The target was a DUF4907 domain-containing protein from Chitinophaga.

Target sequence: MIKITKQRVFMIAGLLLLATILFQGWQRQQSAPAKMAVTGNIRLEPYAIGAGWGYRVYVNDRRFINQDQVPALSGKHVFANRDEAMRVGNLVVEKIRHQELPYVTIAELQALQVSAAVKE

Starting nanobody, numbered sequentially along the chain: QVQLQESGGGLVQAGGSLRLSCAASGSISNFLSIDWDRQAPGKQRELVATILFNGSTNYADSVKGRFTISRDNAKNTVYLQMNSLKPEDTAVYYCNALSFYRGQPLEQYWGQGTQVTVSS

Backbone model:
Amino acid sequence: MIKITKQRVFMIAGLLLLATILFQGWQRQQSAPAKMAVTGNIRLEPYAIGAGWGYRVYVNDRRFINQDQVPALSGKHVFANRDEAMRVGNLVVEKIRHQELPYVTIAELQALQVSAAVKE
Amino acid sequence: QVQLQESGGGLVQAGGSLRLSCAASGSISNFLSIDWDRQAPGKQRELVATILFNGSTNYADSVKGRFTISRDNAKNTVYLQMNSLKPEDTAVYYCNALSFYRGQPLEQYWGQGTQVTVSS
């Protein structure tokens, strides 16, 4: 006959409890919802709005940005033409591809010759 | 892994208001966007509102003027204020985020959803 002390029973029960907690943690991680893959499928398109232009950025066909105004400026300014919208949109996409938050500064708007930003 | 938890859903009479909350398990200051989507029974999930990293917002036409998305970075929480509710607004509302979490490529993270029911 094998004698098992109370201390050995507590030790075994403790190890089994820890193993159960660790196994459940690993199972929860294994069962986590699949991430939506987003890399490499960034699409930029211009669109007409009012008398001017804006741009949209899509990630895996889900609309991420709907930019109907020149960013960083006070007031409501549309891009004057398609090329201005696309130049700023391309800057935004390039920052996203480099894993940066795609803030646009007034200096960047001026460097891209966005007409609303170059008037002082 | 980002975890998102919605709350604030429930039953409300038409014309009433609700405020949904989406609590994140980590800092939201580095999220590219946080969205609210909704899905009514038998319908496709639709994008309702978006708030970007820079605070810019966008809304579906069906909710524009009635719903307001906002965020509190200190609380790692995003809100959807829903006013002038209609029976058509009845749906499960999902919070979701687009982020460069842990240096990985862009990924979309979803909450579990909260039920909103608007009675006539």

All structures and binding effects described here were predicted by computation, and none was measured.

## Design 1: positions 31, 35 and 98

The starting nanobody was the first template, the best design so far, and received p.Phe31Ala, p.Asp35Glu and p.Leu98Phe. Its Phe31 had grazed target Leu101, Asp35 had formed a salt bridge with target Arg62, and Leu98 in CDR3 had rested on target Val38 and Phe64.

This binder was predicted to bind less avidly than the template. Glu35 kept the salt bridge and Phe98 traded Val38 for Val59, while binder Leu52 and Asn54 lost contacts. Extra bulk may have shifted CDR2, though no single swap could be blamed.

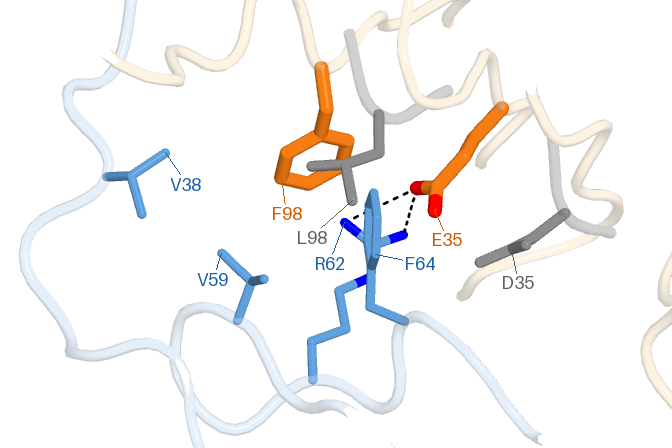
The p.Leu98Phe and p.Asp35Glu swaps near target Val38, Val59, Arg62 and Phe64, with old side chains gray, new ones orange and target residues blue. Only one of the repeated predictions is pictured each time, with dashes for its possible hydrogen bonds; a bond that most other predictions lack is treated as absent in the text.

## Design 2: position 33

The p.Ser33Ala swap removed a hydroxyl from a CDR1 residue lying against target Phe64.

One would expect this variant to bind more weakly than the template. Ala33 still met Phe64, but binder Leu32 traded target Leu101 for Ile96, and binder Asn54 left target Tyr103. The hydroxyl perhaps helped position the loops.

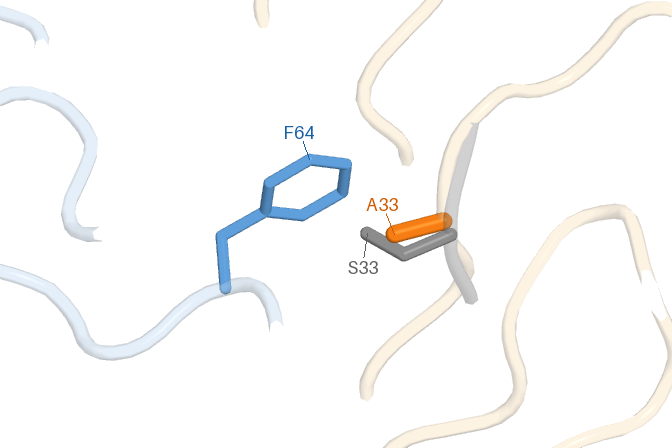
The p.Ser33Ala swap beside target Phe64.

## Design 3: positions 32, 58 and 106

Next came p.Leu32Tyr, p.Asn58Leu and p.Leu106Trp. Leu32 had sat among target Phe64, Leu101 and Pro102, and Asn58 had brushed target Asn66. Leu106 had contacted target Val38, Val59 and Ile96, with a backbone hydrogen bond to Val38.

The predicted effect was strongly unfavorable, and no reliable complex emerged. Either aromatic could have overfilled a hydrophobic site suited to leucine.

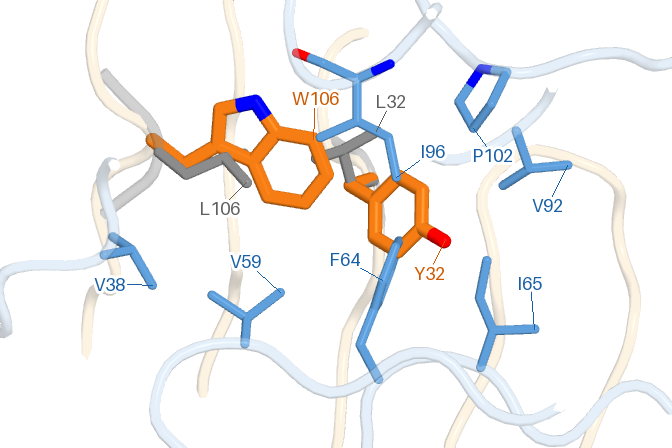
The p.Leu106Trp and p.Leu32Tyr swaps laid onto the template's pose, near target Val38, Val59, Phe64, Ile96 and Pro102.

## Design 4: position 100

The p.Phe100Thr swap replaced a CDR3 ring that had lain across target Ile96, Gln99 and Glu100.

The variant performed worse than the template in the prediction. Thr100 hydrogen-bonded to the backbone of target Gln99 but lost the packing. One bond, which must compete with water, probably could not replace the surface buried by the ring.

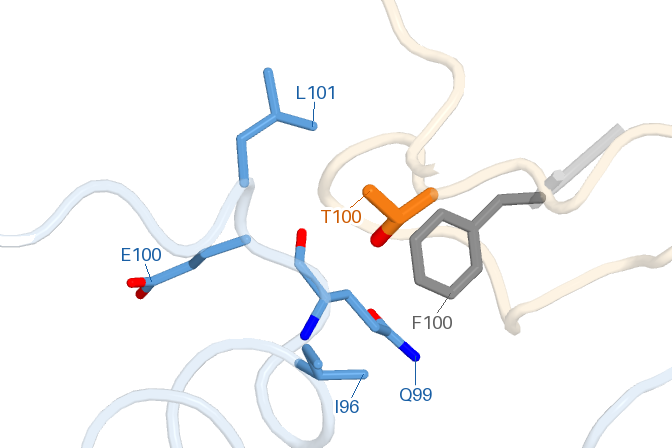
The p.Phe100Thr swap with target Ile96, Gln99, Glu100 and Leu101.

## Design 5: position 98

Here p.Leu98Tyr alone changed the side chain facing target Val38 and Phe64.

The model had this binder holding less avidly than the template. Tyr98 kept both contacts, but binder Leu32 gained target Ile96 and binder Asn54 lost target Tyr103. Both shifts had accompanied phenylalanine in design 1, suggesting that a ring here nudged the neighboring loops.

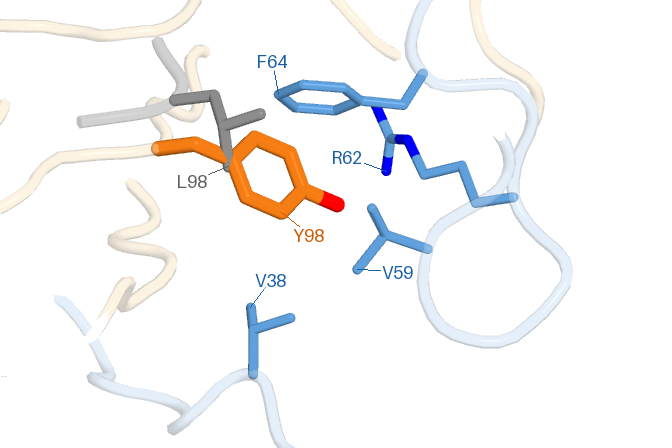
The p.Leu98Tyr swap with target Val38, Val59, Arg62 and Phe64.

## Design 6: positions 53, 58 and 109

This design combined p.Phe53Met, p.Asn58Asp and p.Tyr109Arg. Phe53 in CDR2 had covered target Leu101, Pro102 and Tyr103, Asn58 had skimmed target Asn66, and Tyr109 had leaned on target Lys35.

One would expect far weaker binding, and the pose could not be determined with confidence. Losing the flat ring at 53 or bringing arginine toward a lysine could each have contributed.

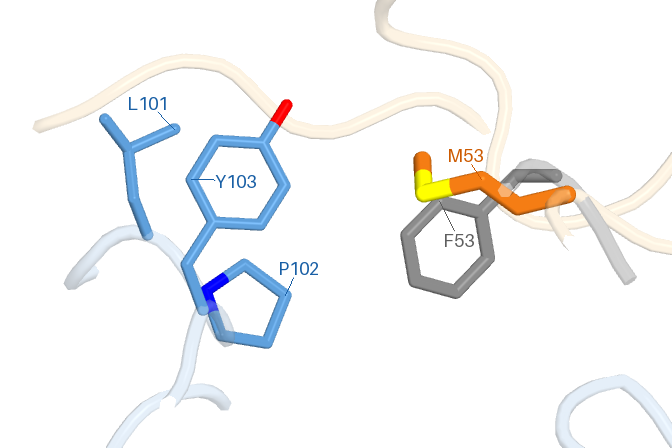
The p.Phe53Met swap near target Leu101, Pro102 and Tyr103.

## Design 7: positions 104, 105 and 108

The swaps p.Gln104Arg, p.Pro105Asn and p.Gln108Tyr all fell in CDR3. Pro105 had rested on target Thr39. Gln104 had only grazed target Lys35 and Gln99, and Gln108 target Met36, Val38 and Arg62.

The predicted effect was favorable, and this became the template. Arg104 made a backbone hydrogen bond to target Gln99, Asn105 stayed on Thr39, and Tyr108 settled against target Val59 and Arg62. Binder Leu106 exchanged side-chain packing with target Val38 for Ile42. Tyrosine plausibly suited both the valine and the arginine's long side chain, but its share of the gain was not isolated.

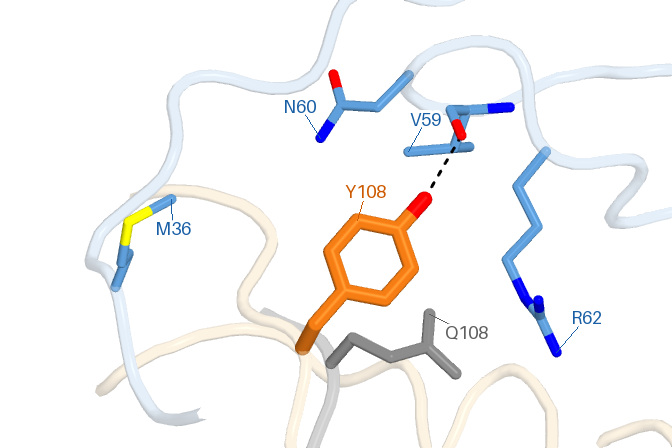
The p.Gln108Tyr swap with target Met36, Val59, Asn60 and Arg62.

## Design 8: positions 30, 53 and 103

The new template received p.Asn30Ala, p.Phe53Leu and p.Gly103Asp. Asn30 had brushed target Leu101, Phe53 had covered target Leu101 through Tyr103, and binder Gly103 had made a backbone hydrogen bond to target Gln99.

The variant fared far worse in the prediction, with no dependable pose. Leucine may have covered too little of the patch, or losing glycine may have strained CDR3.

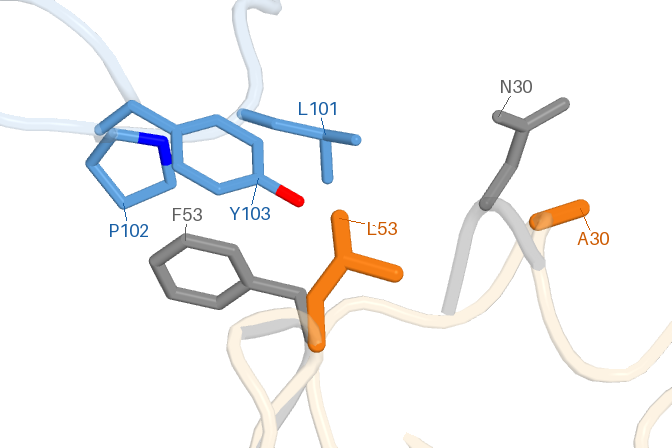
The p.Phe53Leu and p.Asn30Ala swaps laid onto the template's pose, near target Leu101, Pro102 and Tyr103.

## Design 9: positions 54, 98 and 109

Here the swaps were p.Asn54Tyr, p.Leu98Gln and p.Tyr109Gln. Asn54 had touched target Tyr103, Leu98 target Val59 and Phe64, and Tyr109 target Lys35.

This binder was predicted to bind far less avidly, and its placement was uncertain. Burying a polar amide at 98 was one possible cost among three changes.

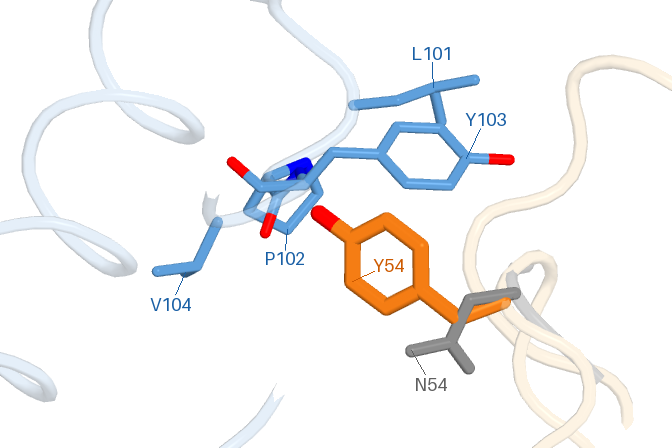
The p.Asn54Tyr swap laid onto the template's pose, near target Leu101, Pro102, Tyr103 and Val104.

## Design 10: position 53

The lone swap p.Phe53Ile replaced the ring over target Leu101, Pro102 and Tyr103.

One would expect much weaker binding than with the template, and no convincing complex formed. Hydrophobicity alone apparently did not suffice. Proline and tyrosine pair well with a flat aromatic face, which isoleucine lacks, as did the methionine and leucine tried earlier.

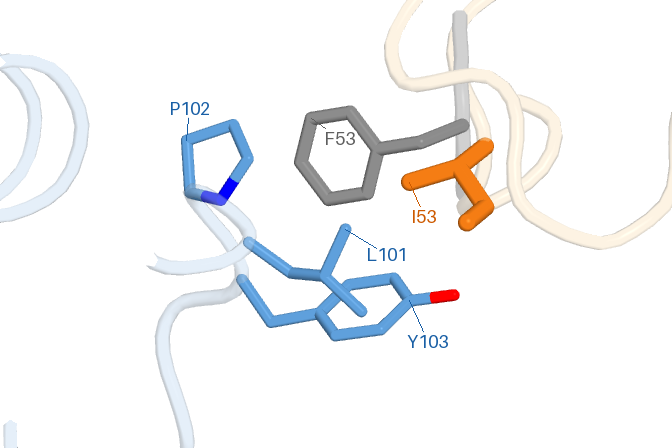
The p.Phe53Ile swap near target Leu101, Pro102 and Tyr103.

## Design 11: positions 32, 53 and 104

This design carried p.Leu32Trp, p.Phe53Asp and p.Arg104Asp. Leu32 and Phe53 had shared target Leu101 and Pro102, and Arg104 had made a backbone hydrogen bond to target Gln99.

The computed effect was strongly unfavorable, again without a trustworthy pose. Removing the ring at 53 may have been enough, although tryptophan crowding and the charge reversal could have added to it.

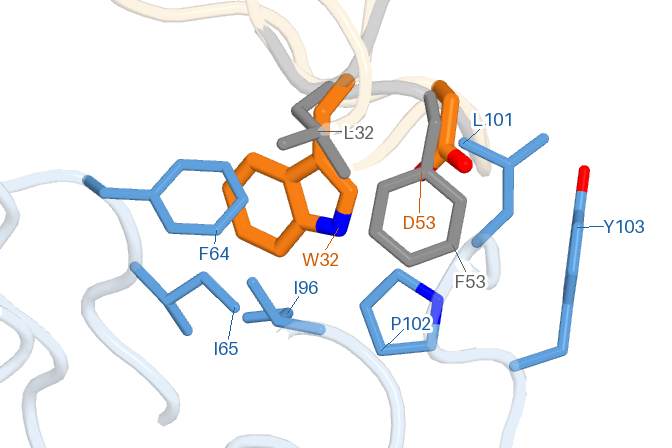
The p.Leu32Trp and p.Phe53Asp swaps laid onto the template's pose, near target Phe64, Leu101, Pro102 and Tyr103.

## Design 12: position 101

The p.Tyr101Ser swap shrank a CDR3 residue that had no consistent contact with the target.

The variant performed better in the prediction and became the template. Ser101 only skimmed target Gln99, so the contacts did not explain the gain.

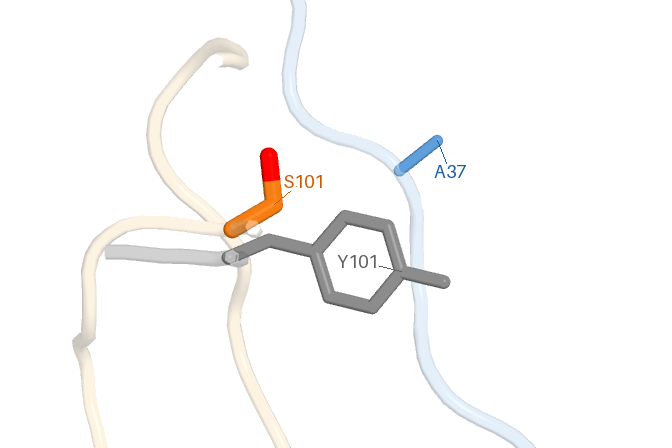
The p.Tyr101Ser swap with target Ala37.

## Design 13: positions 29, 98 and 105

Next were p.Ser29Met, p.Leu98Tyr and p.Asn105Gln. Leu98 had rested on target Val59 and Phe64, while Ser29 had grazed target Leu101 and Asn105 target Val38 and Thr39.

The model had this binder holding far less avidly. Met29 and Gln105 remained peripheral. Tyr98 added target Val38, but binder Leu106 lost target Ile42 and Val59, and Phe53 lost target Leu101. The ring at 98 may again have displaced its neighbors.

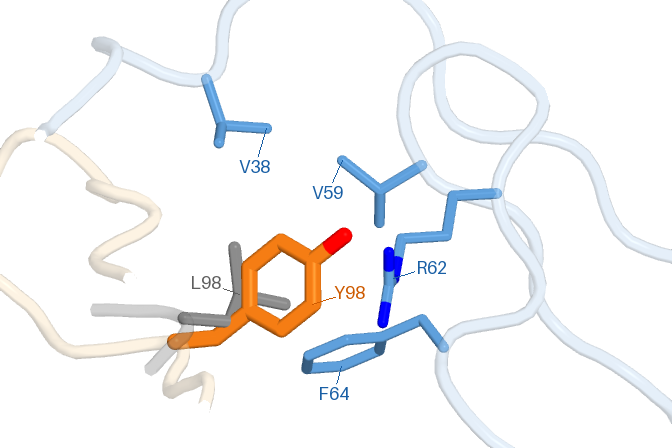
The p.Leu98Tyr swap with target Val38, Val59, Arg62 and Phe64.

## Design 14: positions 100, 103 and 105

The swaps were p.Phe100Asn, p.Gly103Gln and p.Asn105Ser. Phe100 had spanned target Ile96, Gln99 and Glu100, while Gly103 had brushed target Gln99 and Asn105 target Val38 and Thr39.

One would expect far weaker binding. Asn100 hydrogen-bonded to the backbone of target Ile96 and Glu100 but packed only against Gln99, and the other two stayed marginal. As with threonine, polar bonds seemed a poor substitute for the ring, though this swap was not tested alone.

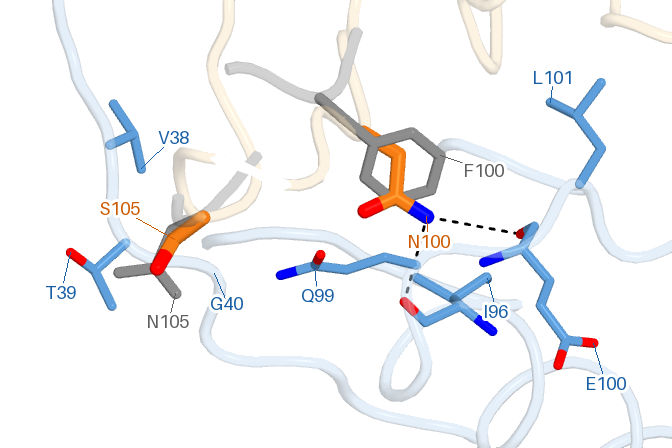
The p.Phe100Asn and p.Asn105Ser swaps near target Val38, Thr39, Ile96, Gln99 and Glu100.

## Design 15: positions 33, 98 and 108

This design joined p.Ser33Gly, p.Leu98Tyr and p.Tyr108Phe. Ser33 and Leu98 had both met target Phe64. Tyr108 had lain against target Val59 and Arg62, hydrogen-bonding to the Val59 backbone.

The predicted effect was strongly unfavorable. Gly33 scarcely reached Phe64, while Tyr98 kept leucine's partners. Phe108 lost tyrosine's contacts and made a backbone bond with target Met36. The missing hydroxyl may have anchored that ring, but the other two swaps were also suspect.

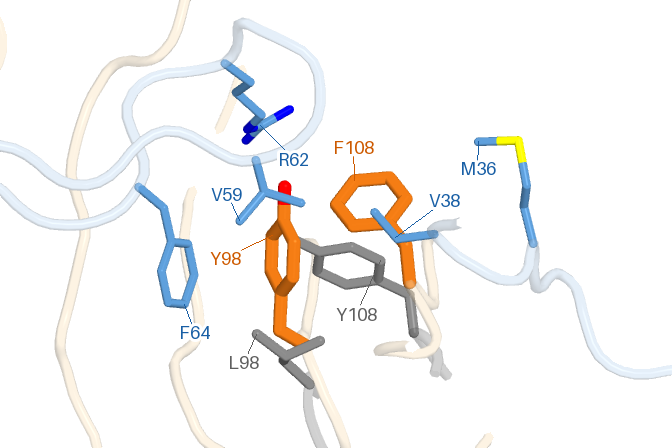
The p.Tyr108Phe and p.Leu98Tyr swaps with target Met36, Val38, Val59, Arg62 and Phe64.

## Design 16: positions 32, 105 and 106

Here came p.Leu32Phe, p.Asn105Gln and p.Leu106Ile. Leu32 had sat among target Phe64, Leu101 and Pro102, Asn105 had skimmed target Val38 and Thr39, and Leu106 had nestled among target Val38, Ile42, Val59 and Ile96.

The variant performed far worse in the prediction and found no reliable pose. Every aromatic tried at 32 had gone this way, always alongside other swaps. Isoleucine's branch near the backbone might also have fitted poorly at 106.

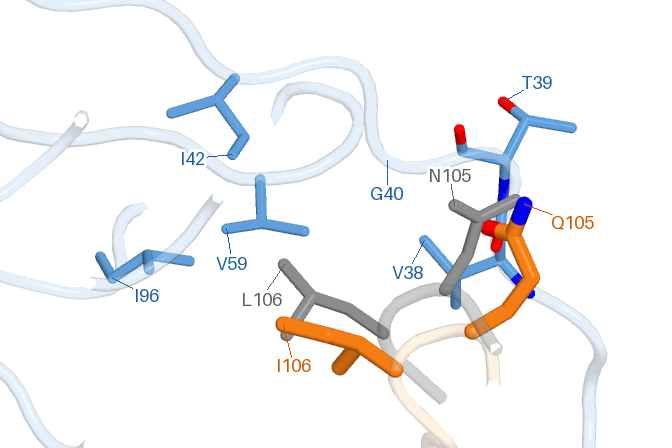
The p.Leu106Ile and p.Asn105Gln swaps laid onto the template's pose, near target Val38, Thr39, Ile42, Val59 and Ile96.

## Design 17: positions 31, 52 and 107

The swaps were p.Phe31Leu, p.Leu52Thr and p.Glu107Ala. Phe31 had grazed target Leu101, Leu52 had touched target Phe64 and Ile65, and Glu107 had no steady partner in this template.

This binder was predicted to bind more avidly and became the template. Leu31 stayed marginal, Thr52 kept Phe64, and Ala107 brushed target Met36 through Val38. Binder Phe100 gained target Leu101, and Asn105 gained target Val38 and a backbone bond to target Gln99. Smaller side chains perhaps let CDR3 settle closer, with no one swap separable.

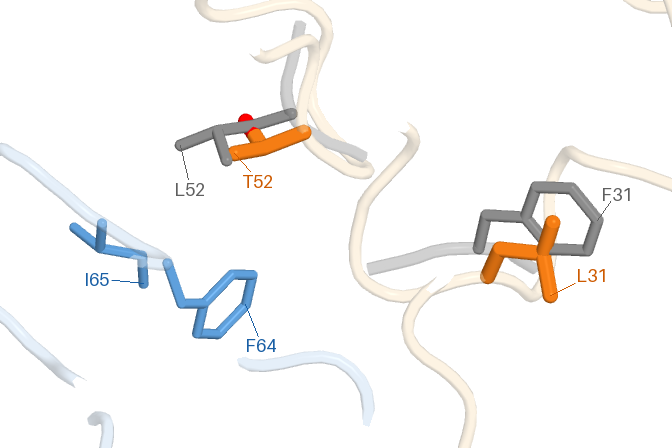
The p.Leu52Thr and p.Phe31Leu swaps with target Phe64 and Ile65.

## Design 18: positions 33, 98 and 108

This design combined p.Ser33Arg, p.Leu98Phe and p.Tyr108Phe. Ser33 and Leu98 had met target Phe64, and Tyr108 had contacted target Val59 and Arg62, with hydrogen bonds to the Ala37 and Val59 backbones.

One would expect far weaker binding. Arg33 bonded to the backbone of target Arg63 and Phe64 but put positive charge near Arg62. Phe98 kept leucine's partners, Phe108 left Val59, and binder Leu106's backbone bond slipped from target Thr39 to Val38. Repulsion and the shifted pairing probably both contributed.

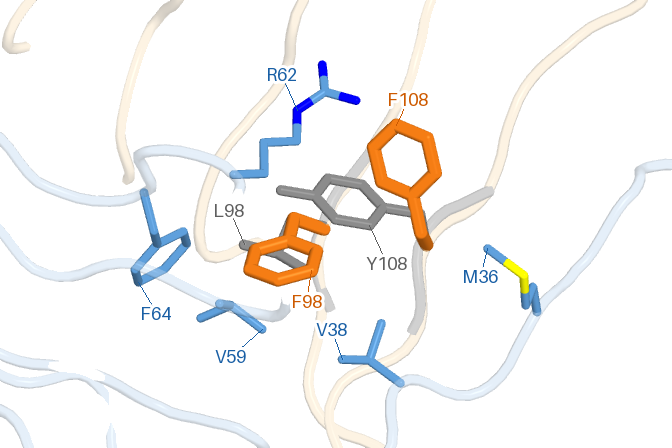
The p.Tyr108Phe and p.Leu98Phe swaps, with the old binder laid onto the new pose, near target Met36, Val38, Val59, Arg62 and Phe64.

## What the predictions favored

Design 17 was the best overall, with a confidently modelled interface and predicted binding far better than the start. It carried p.Phe31Leu, p.Leu52Thr, p.Tyr101Ser, p.Gln104Arg, p.Pro105Asn, p.Glu107Ala and p.Gln108Tyr.

Final sequence: QVQLQESGGGLVQAGGSLRLSCAASGSISNLLSIDWDRQAPGKQRELVATITFNGSTNYADSVKGRFTISRDNAKNTVYLQMNSLKPEDTAVYYCNALSFSRGRNLAYYWGQGTQVTVSS

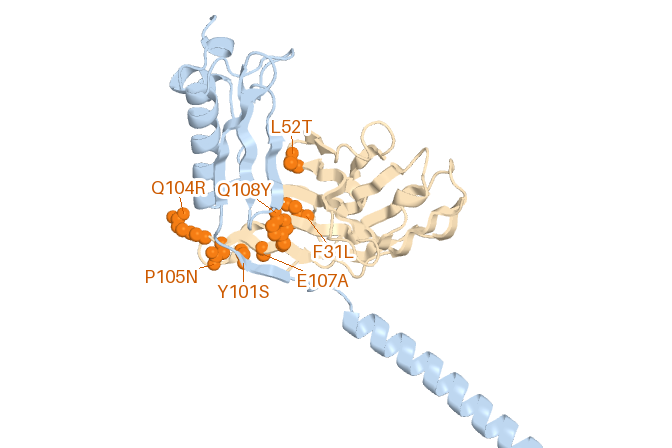
The whole final complex, with the target pale blue, the binder pale orange and side chains differing from the start as orange spheres.

The predictions favored phenylalanine at binder position 53, over target Leu101 through Tyr103, and at 100, against target Ile96 and Gln99 through Leu101. Around target Phe64 they favored Ser33 and Leu98. Single swaps supported all four choices.

Less directly, they favored leucine at 32 and 106 for the hydrophobic patches, and tyrosine at 108, able to pack against target Val59 and bond to its backbone. Binder Asp35 and Asp37 paired with target Arg62, while binder Leu106, Tyr108 and Trp110 made backbone bonds along target Lys35 through Thr39. Small residues suited binder 101 and perhaps 52 and 107.

The predictions argued against losing either phenylalanine ring, removing the hydroxyl at 33, or putting an aromatic at 98. More tentatively, they disfavored aromatics at 32, reshaping Leu106, losing the hydroxyl at 108, and positive charge beside target Arg62.